Target sequence: MSPTANTAGEAAPPDDDLPLTPNGIPVSLRPCFQEYTLEKLDPERDAFTVIERTLARGNRRELRWLFARYGRERLAEWVRQAGWYLLPKRRFHLWRAYFDIHDYRRNPLGHGVWPY

Starting minibinder sequence: MLRRELLELRERIMDAIDEELERLIQARGGNVSDREFFRMLDRVYDYHFYAPLGMDPDEFEEFLAEEED

Folding the sequences together gives this model.
């Protein structure tokens, strides 16, 4: 249940009752992945697309999962490299502000290609 | 309420949440930890979903997910 007492205040607790596919993807994300079989998505192999769709349209539970799964640094880099081009404009400005991003890519990278 | 109308409502609520969060982050000078961010997100999310809909936001999202084909 609880982490050790010395870790209790580090992040808002995740929603541990969030249903996940066997590969560890929130089932509630299915509407964001209608062209895929959600159960076949792998969080590492398909990280680029999972990050894109969850940052673009994820709710608070899915976002909490996303941050726990990939970590702040990896998500910030994704936004820096792909966010301007791939995210809805309103949502990109949220993430740019949150991650304190000043230098970001404004030219196309090719959709679905990890930035590096 | 038609499913399409519910999805459009969800989009408007999410935009409002994004706007409020950006404002709160900027008021703090952009120095917001993950813990603080999700605390703000929980408060803002509850306000924008619970108050207008009288509905648990997590139940609303699960309802929409179950109705997708």
């Amino acid at each position: 249940m609880s982490p050790t007492a010395n870790t209790a205040g580090e992040a808002a607790p995740p929603d541990d009752d969030l249903p996940l596919t066997p590969n560890g993807i929130p089932v509630s994300l299915r509407p964001c992945f209608q062209e895929y079989t959600l159960e076949k998505l792998d969080p590492e192999r398909d990280a680029f697309t999972v990050i894109e769709r969850t940052l673009a349209r994820g709710n608070r539970r899915e976002l909490r999962w996303l941050f726990a799964r990939y970590g702040r640094e990896r998500l910030a880099e994704w936004v820096r490299q792909a966010g301007w081009y791939l995210l809805p404009k309103r949502r990109f400005h949220l993430w740019r502000a949150y991650f304190d991003i000043h230098d970001y890519r404004r030219n196309p990278l090719g959709h679905g290609v990890w930035p590096y | 309420m038609l499913r399409r109308e519910l999805l459009e409502l969800r989009e408007r609520i999410m935009d409002a949440i994004d706007e409020e969060l950006e404002r709160l982050i900027q008021a703090r000078g952009g120095n917001v930890s993950d813990r603080e961010f999700f605390r703000m997100l929980d408060r803002v999310y509850d306000y924008h979903f619970y108050a207008p809909l009288g509905m648990d936001p997590d139940e609303f999202e699960e309802f929409l997910a179950e109705e997708e084909d």

The target is a DUF6922 domain-containing protein from Chloroflexota, and the site is a largely helical surface where arginines border a hydrophobic patch. All structures and binding outcomes described here are computed predictions, with no experimental measurement behind them.

In helix 1 of the 69-residue binder, Glu11, Asp18 and Glu22 form salt bridges with target Arg57, Arg91 and Arg90, respectively, while Leu21 rests on target Leu94 and Ile25 on Ala97 and Tyr98. In helix 2, Phe37 meets target Trp95 and Tyr98, and Phe38 meets Leu63, Arg64 and Phe67. Binder Asp34 pairs with target Arg72, and binder Asp42, Asp46 and Asp58 converge on target Arg60. Each mutant is built on and compared with the template, the best design up to that point.

The first mutant, p.Asp34Ile/p.Tyr45Gln, gives a predicted loss in binding. Both mutations lie in helix 2. Ile34 keeps a backbone hydrogen bond to target Tyr98, but trades the Arg72 salt bridge and the side-chain hydrogen bond to Tyr98 for nonpolar contact with Phe67 and Tyr98. Gln45 gives up the tyrosine's contact with target Asn59 and Arg60, and binder Asp58 also releases Arg60. Either mutation could be responsible, and the starting design remains the template.

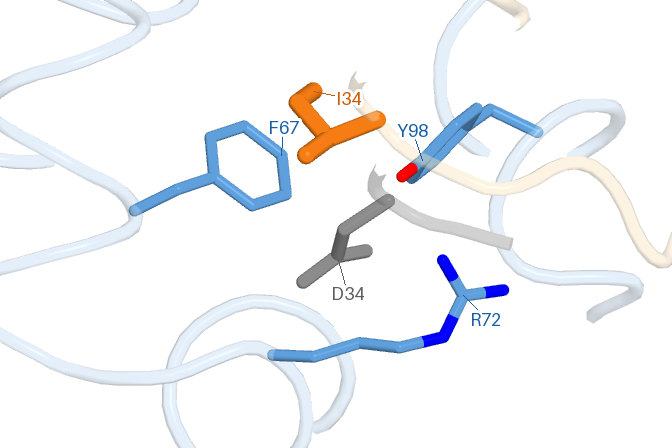
The p.Asp34Ile mutation, with the old side chain in gray, the new one in orange and target Phe67, Arg72 and Tyr98 in blue. Dashes in these pictures mark polar contacts in a single prediction; only those that persist from model to model count as bonds in the text.

The mutant p.Leu41Lys/p.Asp58Gln is predicted to destabilize the complex severely. In the template, Leu41 of helix 2 lies against target Arg60, and Asp58 of helix 3 pairs with its charge. The mutant cannot be placed reliably on the target, so its contacts are unknown. Adding a positive charge and removing a negative one beside the same arginine is a plausible cause.

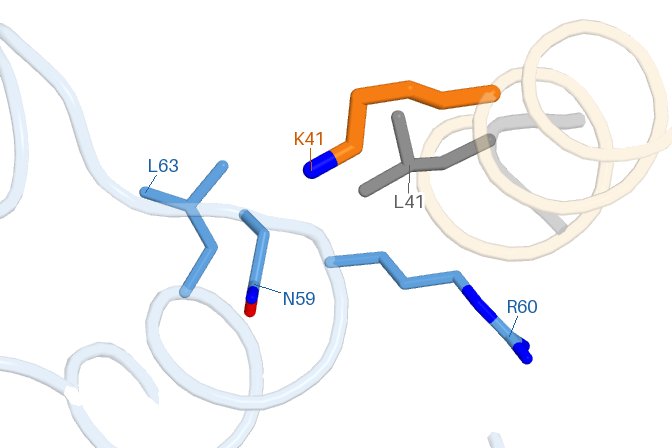
The p.Leu41Lys mutation with target Asn59, Arg60 and Leu63.

With p.Glu11Leu/p.Asp42Asn, the modelled interaction gets weaker. Leu11 only grazes target Arg57, where the glutamate forms a salt bridge. In helix 2, Asn42 replaces salt bridges to target Arg60 and Arg64 with a hydrogen bond to Arg60. New contacts from binder Tyr45 and Pro57 to Arg60 apparently do not compensate for removing acids from this basic site.

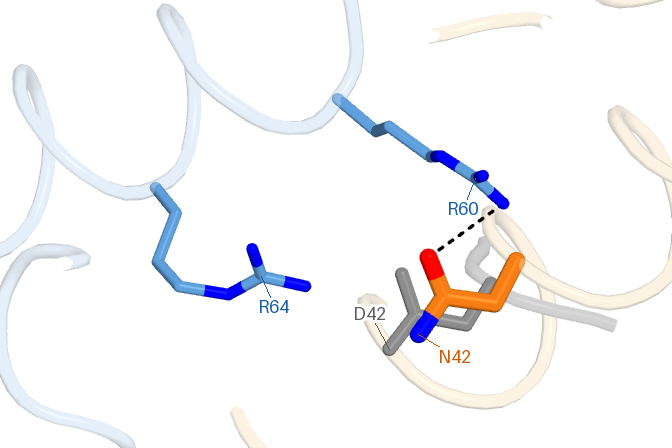
The p.Asp42Asn mutation with target Arg60 and Arg64.

The pair p.Arg10Tyr/p.Arg35Ala is predicted to be tolerated, leaving the template unchanged. Arg10 in helix 1 hydrogen-bonds to the backbone of target Arg57 but also sits near its like charge. Tyr10 has no stable contact, so an attraction and a repulsion may disappear together. Position 35 in helix 2 has no lasting partner either way. Elsewhere, binder Glu61 gains a hydrogen bond to target Asn59, and binder Asp18 leaves Leu94.

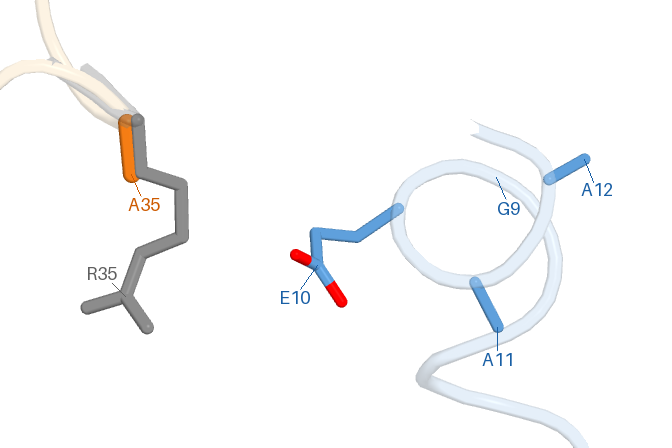
The p.Arg35Ala mutation with target Gly9, Glu10, Ala11 and Ala12.

Predicted binding holds steady with p.Glu11Asp/p.Asp58Leu, which is not carried forward. The shorter Asp11 loses the bridge to target Arg57, and Leu58 exchanges the Arg60 bridge for contact with target Glu62. Binder Glu22 also loses touch with target His93. However, binder Asp56 now pairs with Arg60 and Asp42 adds a backbone hydrogen bond to it, suggesting that neighbouring acids can cover for one another.

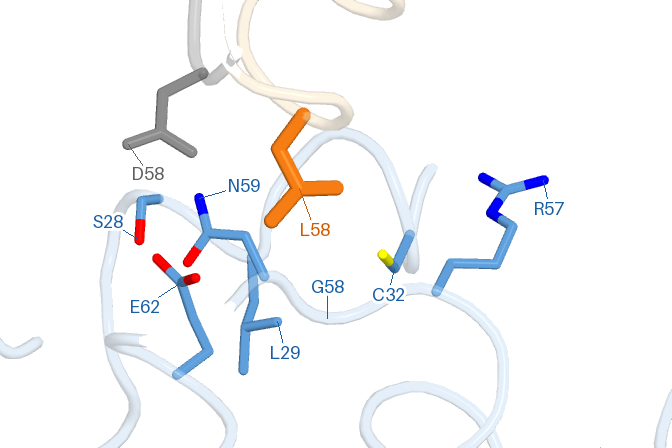
The p.Asp58Leu mutation with target residues including Arg57, Asn59 and Glu62.

The mutant p.Asp18Tyr/p.Ala65Leu is predicted to be neutral, and the template stays. Tyr18 retains contact with target Arg91 and Leu94, but loses the Arg91 salt bridge and the contact with Arg90. Target Arg90 switches its charge pairing from binder Glu22 to Asp15 and Glu19, so the acidic face of helix 1 may buffer the change. Position 65 in helix 3 engages the target in neither form.

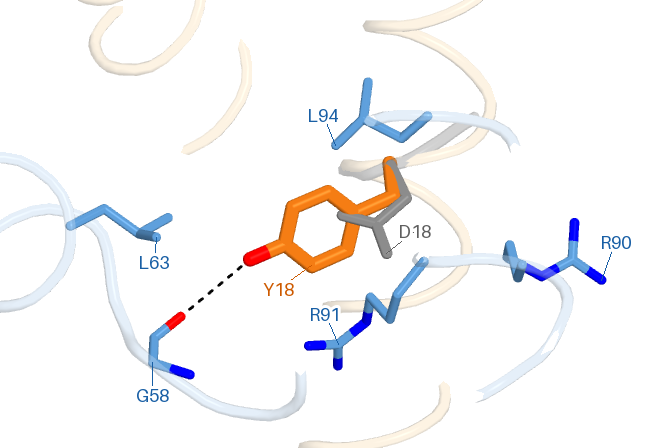
The p.Asp18Tyr mutation with target residues including Arg90, Arg91 and Leu94.

For p.Leu21Phe/p.Glu68Lys, the predicted loss is large. In the template, Leu21 sits against target Leu94, while Glu68, near the end of helix 3, only brushes target Gln34. No dependable binding mode emerges for the mutant. The larger ring may fit poorly against Leu94, and the charge reversal makes the binder less complementary to a basic site, but these effects cannot be separated.

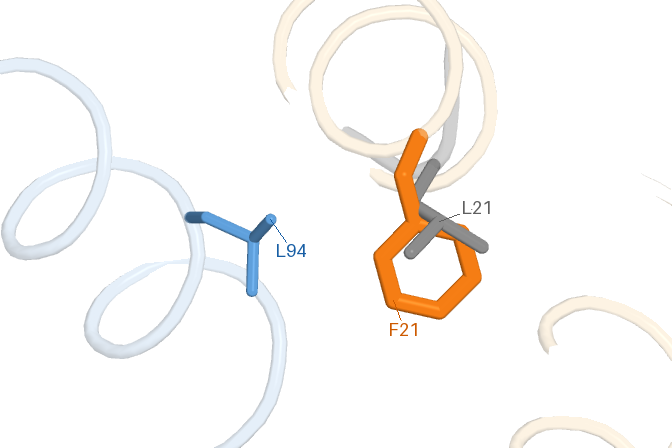
The p.Leu21Phe mutation with target Leu94.

The single mutation p.Glu68Leu is predicted to stabilize the complex, and this mutant becomes the template. Leu68 loses the glutamate's marginal contact with target Gln34 and finds no steady partner, so local contacts do not explain the gain. The effect may be indirect, since binder Tyr45 gains a hydrogen bond to the backbone of target Arg60 and binder Asp56 gains a salt bridge to its side chain.

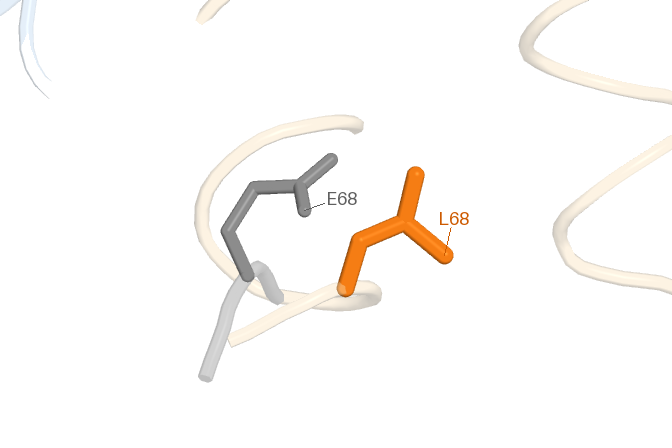
The p.Glu68Leu mutation, with no target residue near enough to be drawn.

On this template, p.Phe37Glu/p.Asp58Ser is predicted to be highly damaging. The mutations remove the ring that lies against target Trp95 and Tyr98 and an acid paired with Arg60, and the mutant's position on the target is uncertain. Because an earlier mutant tolerates the loss of Asp58, the likelier cause is Glu37, whose carboxylate would be costly to bury against aromatic side chains.

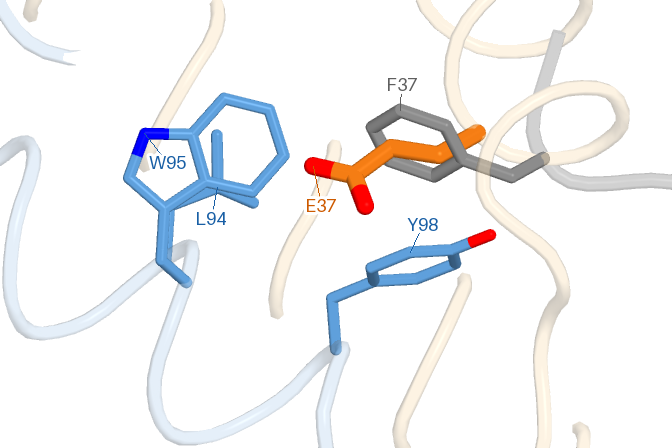
The p.Phe37Glu mutation with target Leu94, Trp95 and Tyr98.

With p.Asp34Gln/p.Tyr45Ser, the modelled interaction gets stronger, and both mutations enter the template. Gln34 lies against target Phe67, giving up the aspartate's contact with Ala11, salt bridge to Arg72 and hydrogen bonds to Tyr98. Ser45 loses the tyrosine's contacts with target Asn59 and Arg60. Binder Val32 also loses its hold on Arg72 and Tyr98, and Asp56 its bridge to Arg60. These changes are mostly losses and do not explain the gain. The first mutant alters the same positions with the opposite result, so the particular side chains, or the Leu68 background, appear to matter.

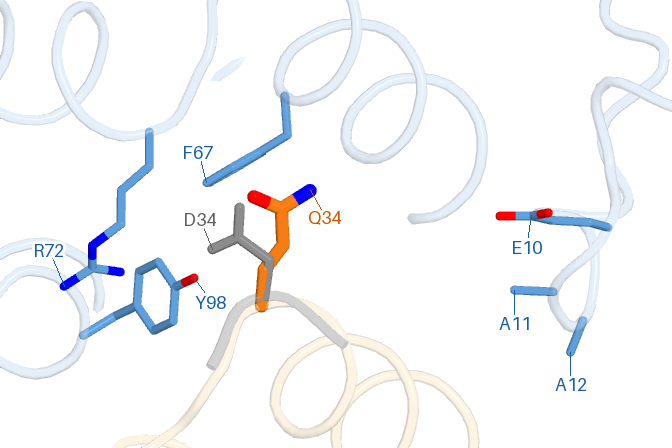
The p.Asp34Gln mutation with target residues including Ala11, Phe67, Arg72 and Tyr98.

The pair p.Gly30Tyr/p.Tyr50Arg brings a predicted gain and is carried forward. In the loop between helices 1 and 2, Gly30 has no stable target contact, whereas Tyr30 reaches target Ala97 and Asp100. Position 50 in helix 2 has no steady partner before or after, and binder Asp46 and Pro57 lose their contacts with target Arg60. Extending the interface through the loop is a reasonable explanation, although Arg50 may contribute indirectly.

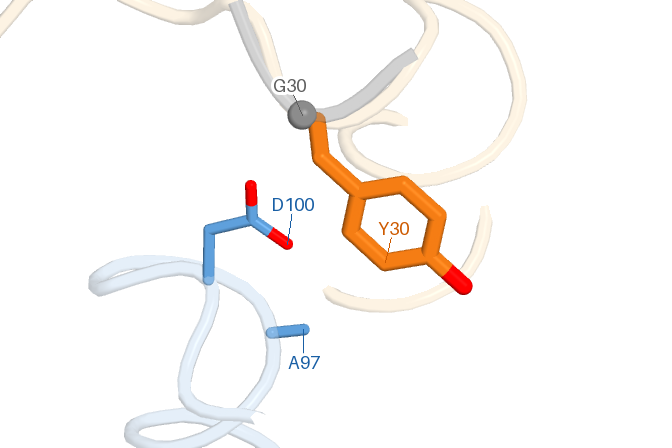
The p.Gly30Tyr mutation with target Ala97 and Asp100.

The mutation p.Tyr30Asn leaves predicted binding essentially unchanged, and the template keeps Tyr30. Asn30 touches the same target residues, Ala97 and Asp100, and adds a hydrogen bond to Asp100. An aromatic ring therefore seems unnecessary here, perhaps because the smaller amide makes up in polar contact what it lacks in surface.

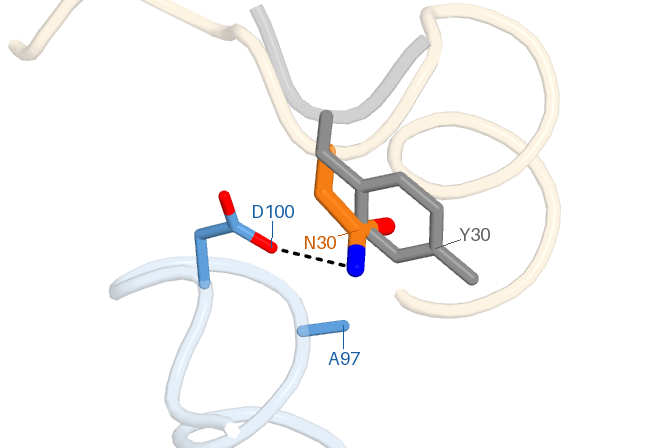
The p.Tyr30Asn mutation with target Ala97 and Asp100.

In p.Arg10Asp/p.Val32Met, the modelled interaction gets much weaker. Asp10 loses the hydrogen bond to the backbone of target Arg57. In the loop, Val32 only skims target Tyr98, and Met32 only skims Arg72 and Tyr98. The earlier Tyr10 mutant loses the same hydrogen bond without penalty, so the contacts do not account for so large a drop. Another acid may disturb the already acidic helix 1, or methionine may reshape the loop.

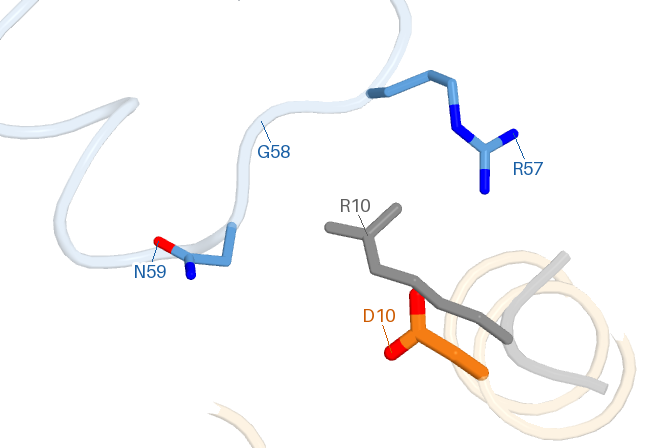
The p.Arg10Asp mutation with target Arg57, Gly58 and Asn59.

The mutant p.Leu21Ile/p.Arg39Gln is predicted to be tolerated but does not replace the template. Ile21 preserves the contact with target Leu94, and position 39 in helix 2 stays at the fringe of target Arg64. Set beside the Phe21 mutant, this is consistent with a preference for a medium-sized aliphatic side chain at position 21.

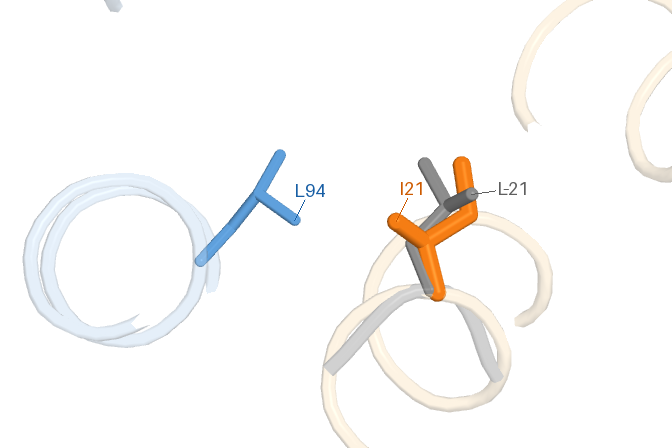
The p.Leu21Ile mutation with target Leu94.

With p.Asp15Gln/p.Gln34Asp, there is no clear predicted gain or loss, and the template stands. Gln15 in helix 1 lies against target Arg90 as the aspartate does. Asp34 leaves target Phe67 and recovers the Arg72 salt bridge and a hydrogen bond to Tyr98, while the backbone of binder Val32 again bonds to Arg72. The two arrangements at position 34 seem comparable. This hints that Ser45 contributes to the earlier gain, though no mutant isolates it.

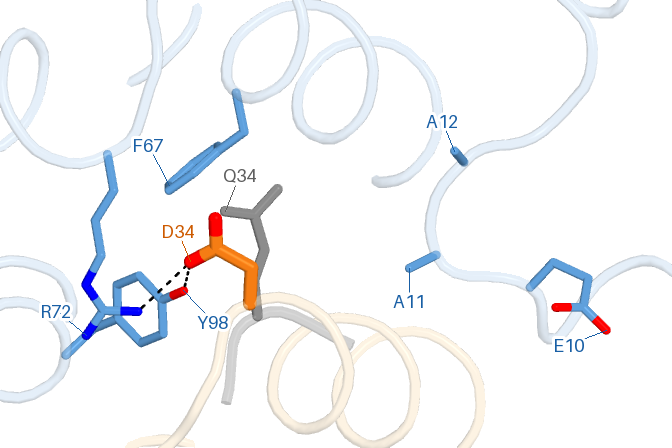
The p.Gln34Asp mutation with target residues including Phe67, Arg72 and Tyr98.

The pair p.Ile25Arg/p.Phe38His is predicted to destabilize the complex greatly. In the template, Ile25 covers target Ala97 and Tyr98, and Phe38 nestles against Leu63, Arg64 and Phe67, with a backbone hydrogen bond to Arg64. The mutant has no trustworthy bound structure. Both mutations put more polar side chains on the hydrophobic patch, and either could disrupt it.

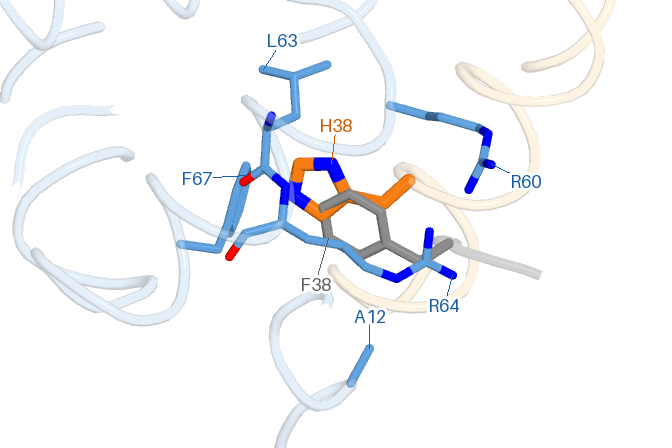
The p.Phe38His mutation with target residues including Leu63, Arg64 and Phe67.

For p.Glu11Gln/p.Gln26Lys, modelled binding is about level with the template, which is retained. Gln11 reduces the salt bridge with target Arg57 to a glancing contact, and binder Glu19 loses touch with target Arg90. Position 26 in helix 1 has no stable partner in either form. As with Asp11, the Arg57 bridge appears dispensable, which points toward Asn42 in the earlier p.Glu11Leu/p.Asp42Asn loss without excluding Leu11.

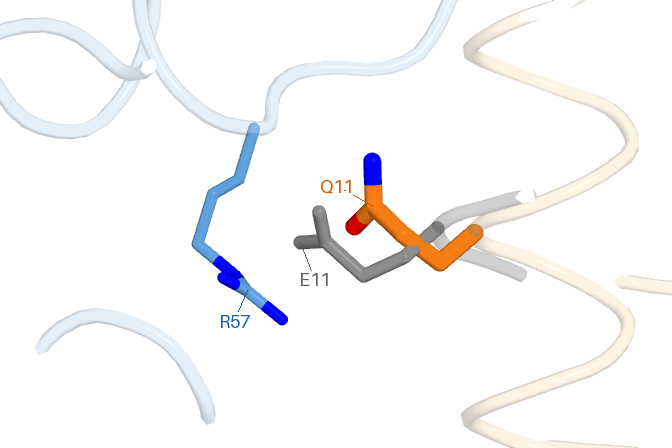
The p.Glu11Gln mutation with target Arg57.

The mutant p.Tyr30Leu/p.Gln34Tyr is predicted to be damaging. Leu30 keeps contact with target Asp100 but loses Ala97, which both tyrosine and asparagine reach. Tyr34 lies against target Phe67 as glutamine does, gaining no new partner for its bulk. The missing Ala97 contact could explain the result, as could a poorer fit at position 34.

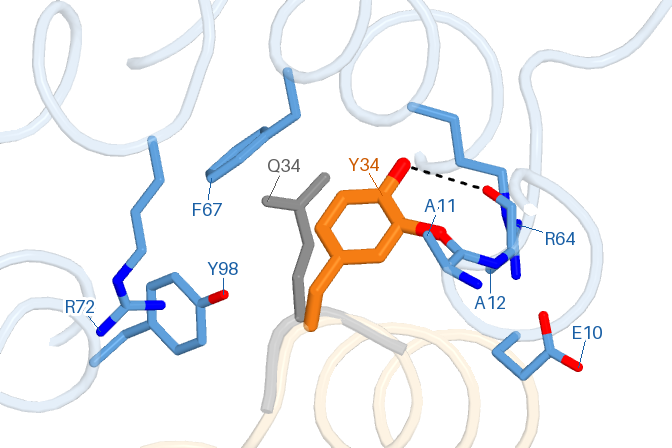
The p.Gln34Tyr mutation with target residues including Phe67, Arg72 and Tyr98.

The best design overall is p.Gly30Tyr/p.Asp34Gln/p.Tyr45Ser/p.Tyr50Arg/p.Glu68Leu, a large predicted gain over the start. Its interface is modelled with confidence, and in this structure binder Leu68 rests against target Pro31.

Final minibinder sequence: MLRRELLELRERIMDAIDEELERLIQARGYNVSQREFFRMLDRVSDYHFRAPLGMDPDEFEEFLAEELD

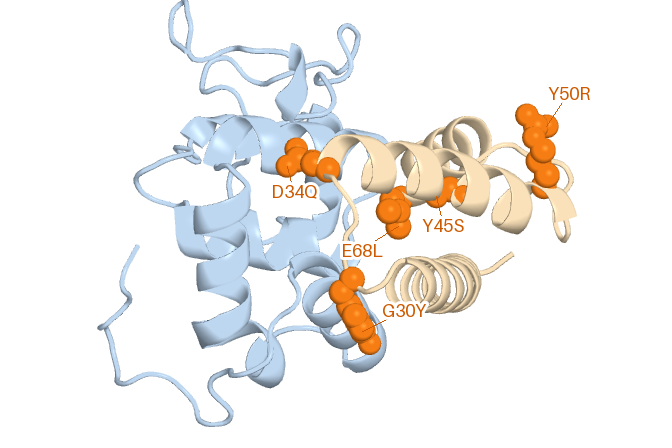
The whole final complex, with the target in pale blue, the binder in pale orange and side chains that differ from the start as orange spheres.

Against this target, the predictions favor a hydrophobic centre flanked by acids. The centre uses leucine or isoleucine at binder position 21 against target Leu94, Ile25 against Ala97 and Tyr98, Phe37 against Trp95 and Tyr98, Phe38 against Leu63 and Phe67, and Leu41 beside Arg60. Among the binder's acids, Asp42 has the best case for retention, as it bridges target Arg60 and Arg64. Those at positions 11, 15, 18 and 58 appear individually replaceable while other acids remain.

At the binder's periphery, the predictions favor tyrosine or asparagine at position 30, reaching target Ala97 and Asp100, glutamine or aspartate at 34, and leucine at 68. Ser45 and Arg50 accompany predicted gains, but their separate contributions are unknown. The changes to avoid are charged or more polar side chains at positions 25, 37, 38 and 41, and the combinations of Phe21 with Lys68 and Asp10 with Met32. Each of these warnings comes from a double mutant, so the case for preserving the hydrophobic centre as a whole is firmer than the case for any single residue.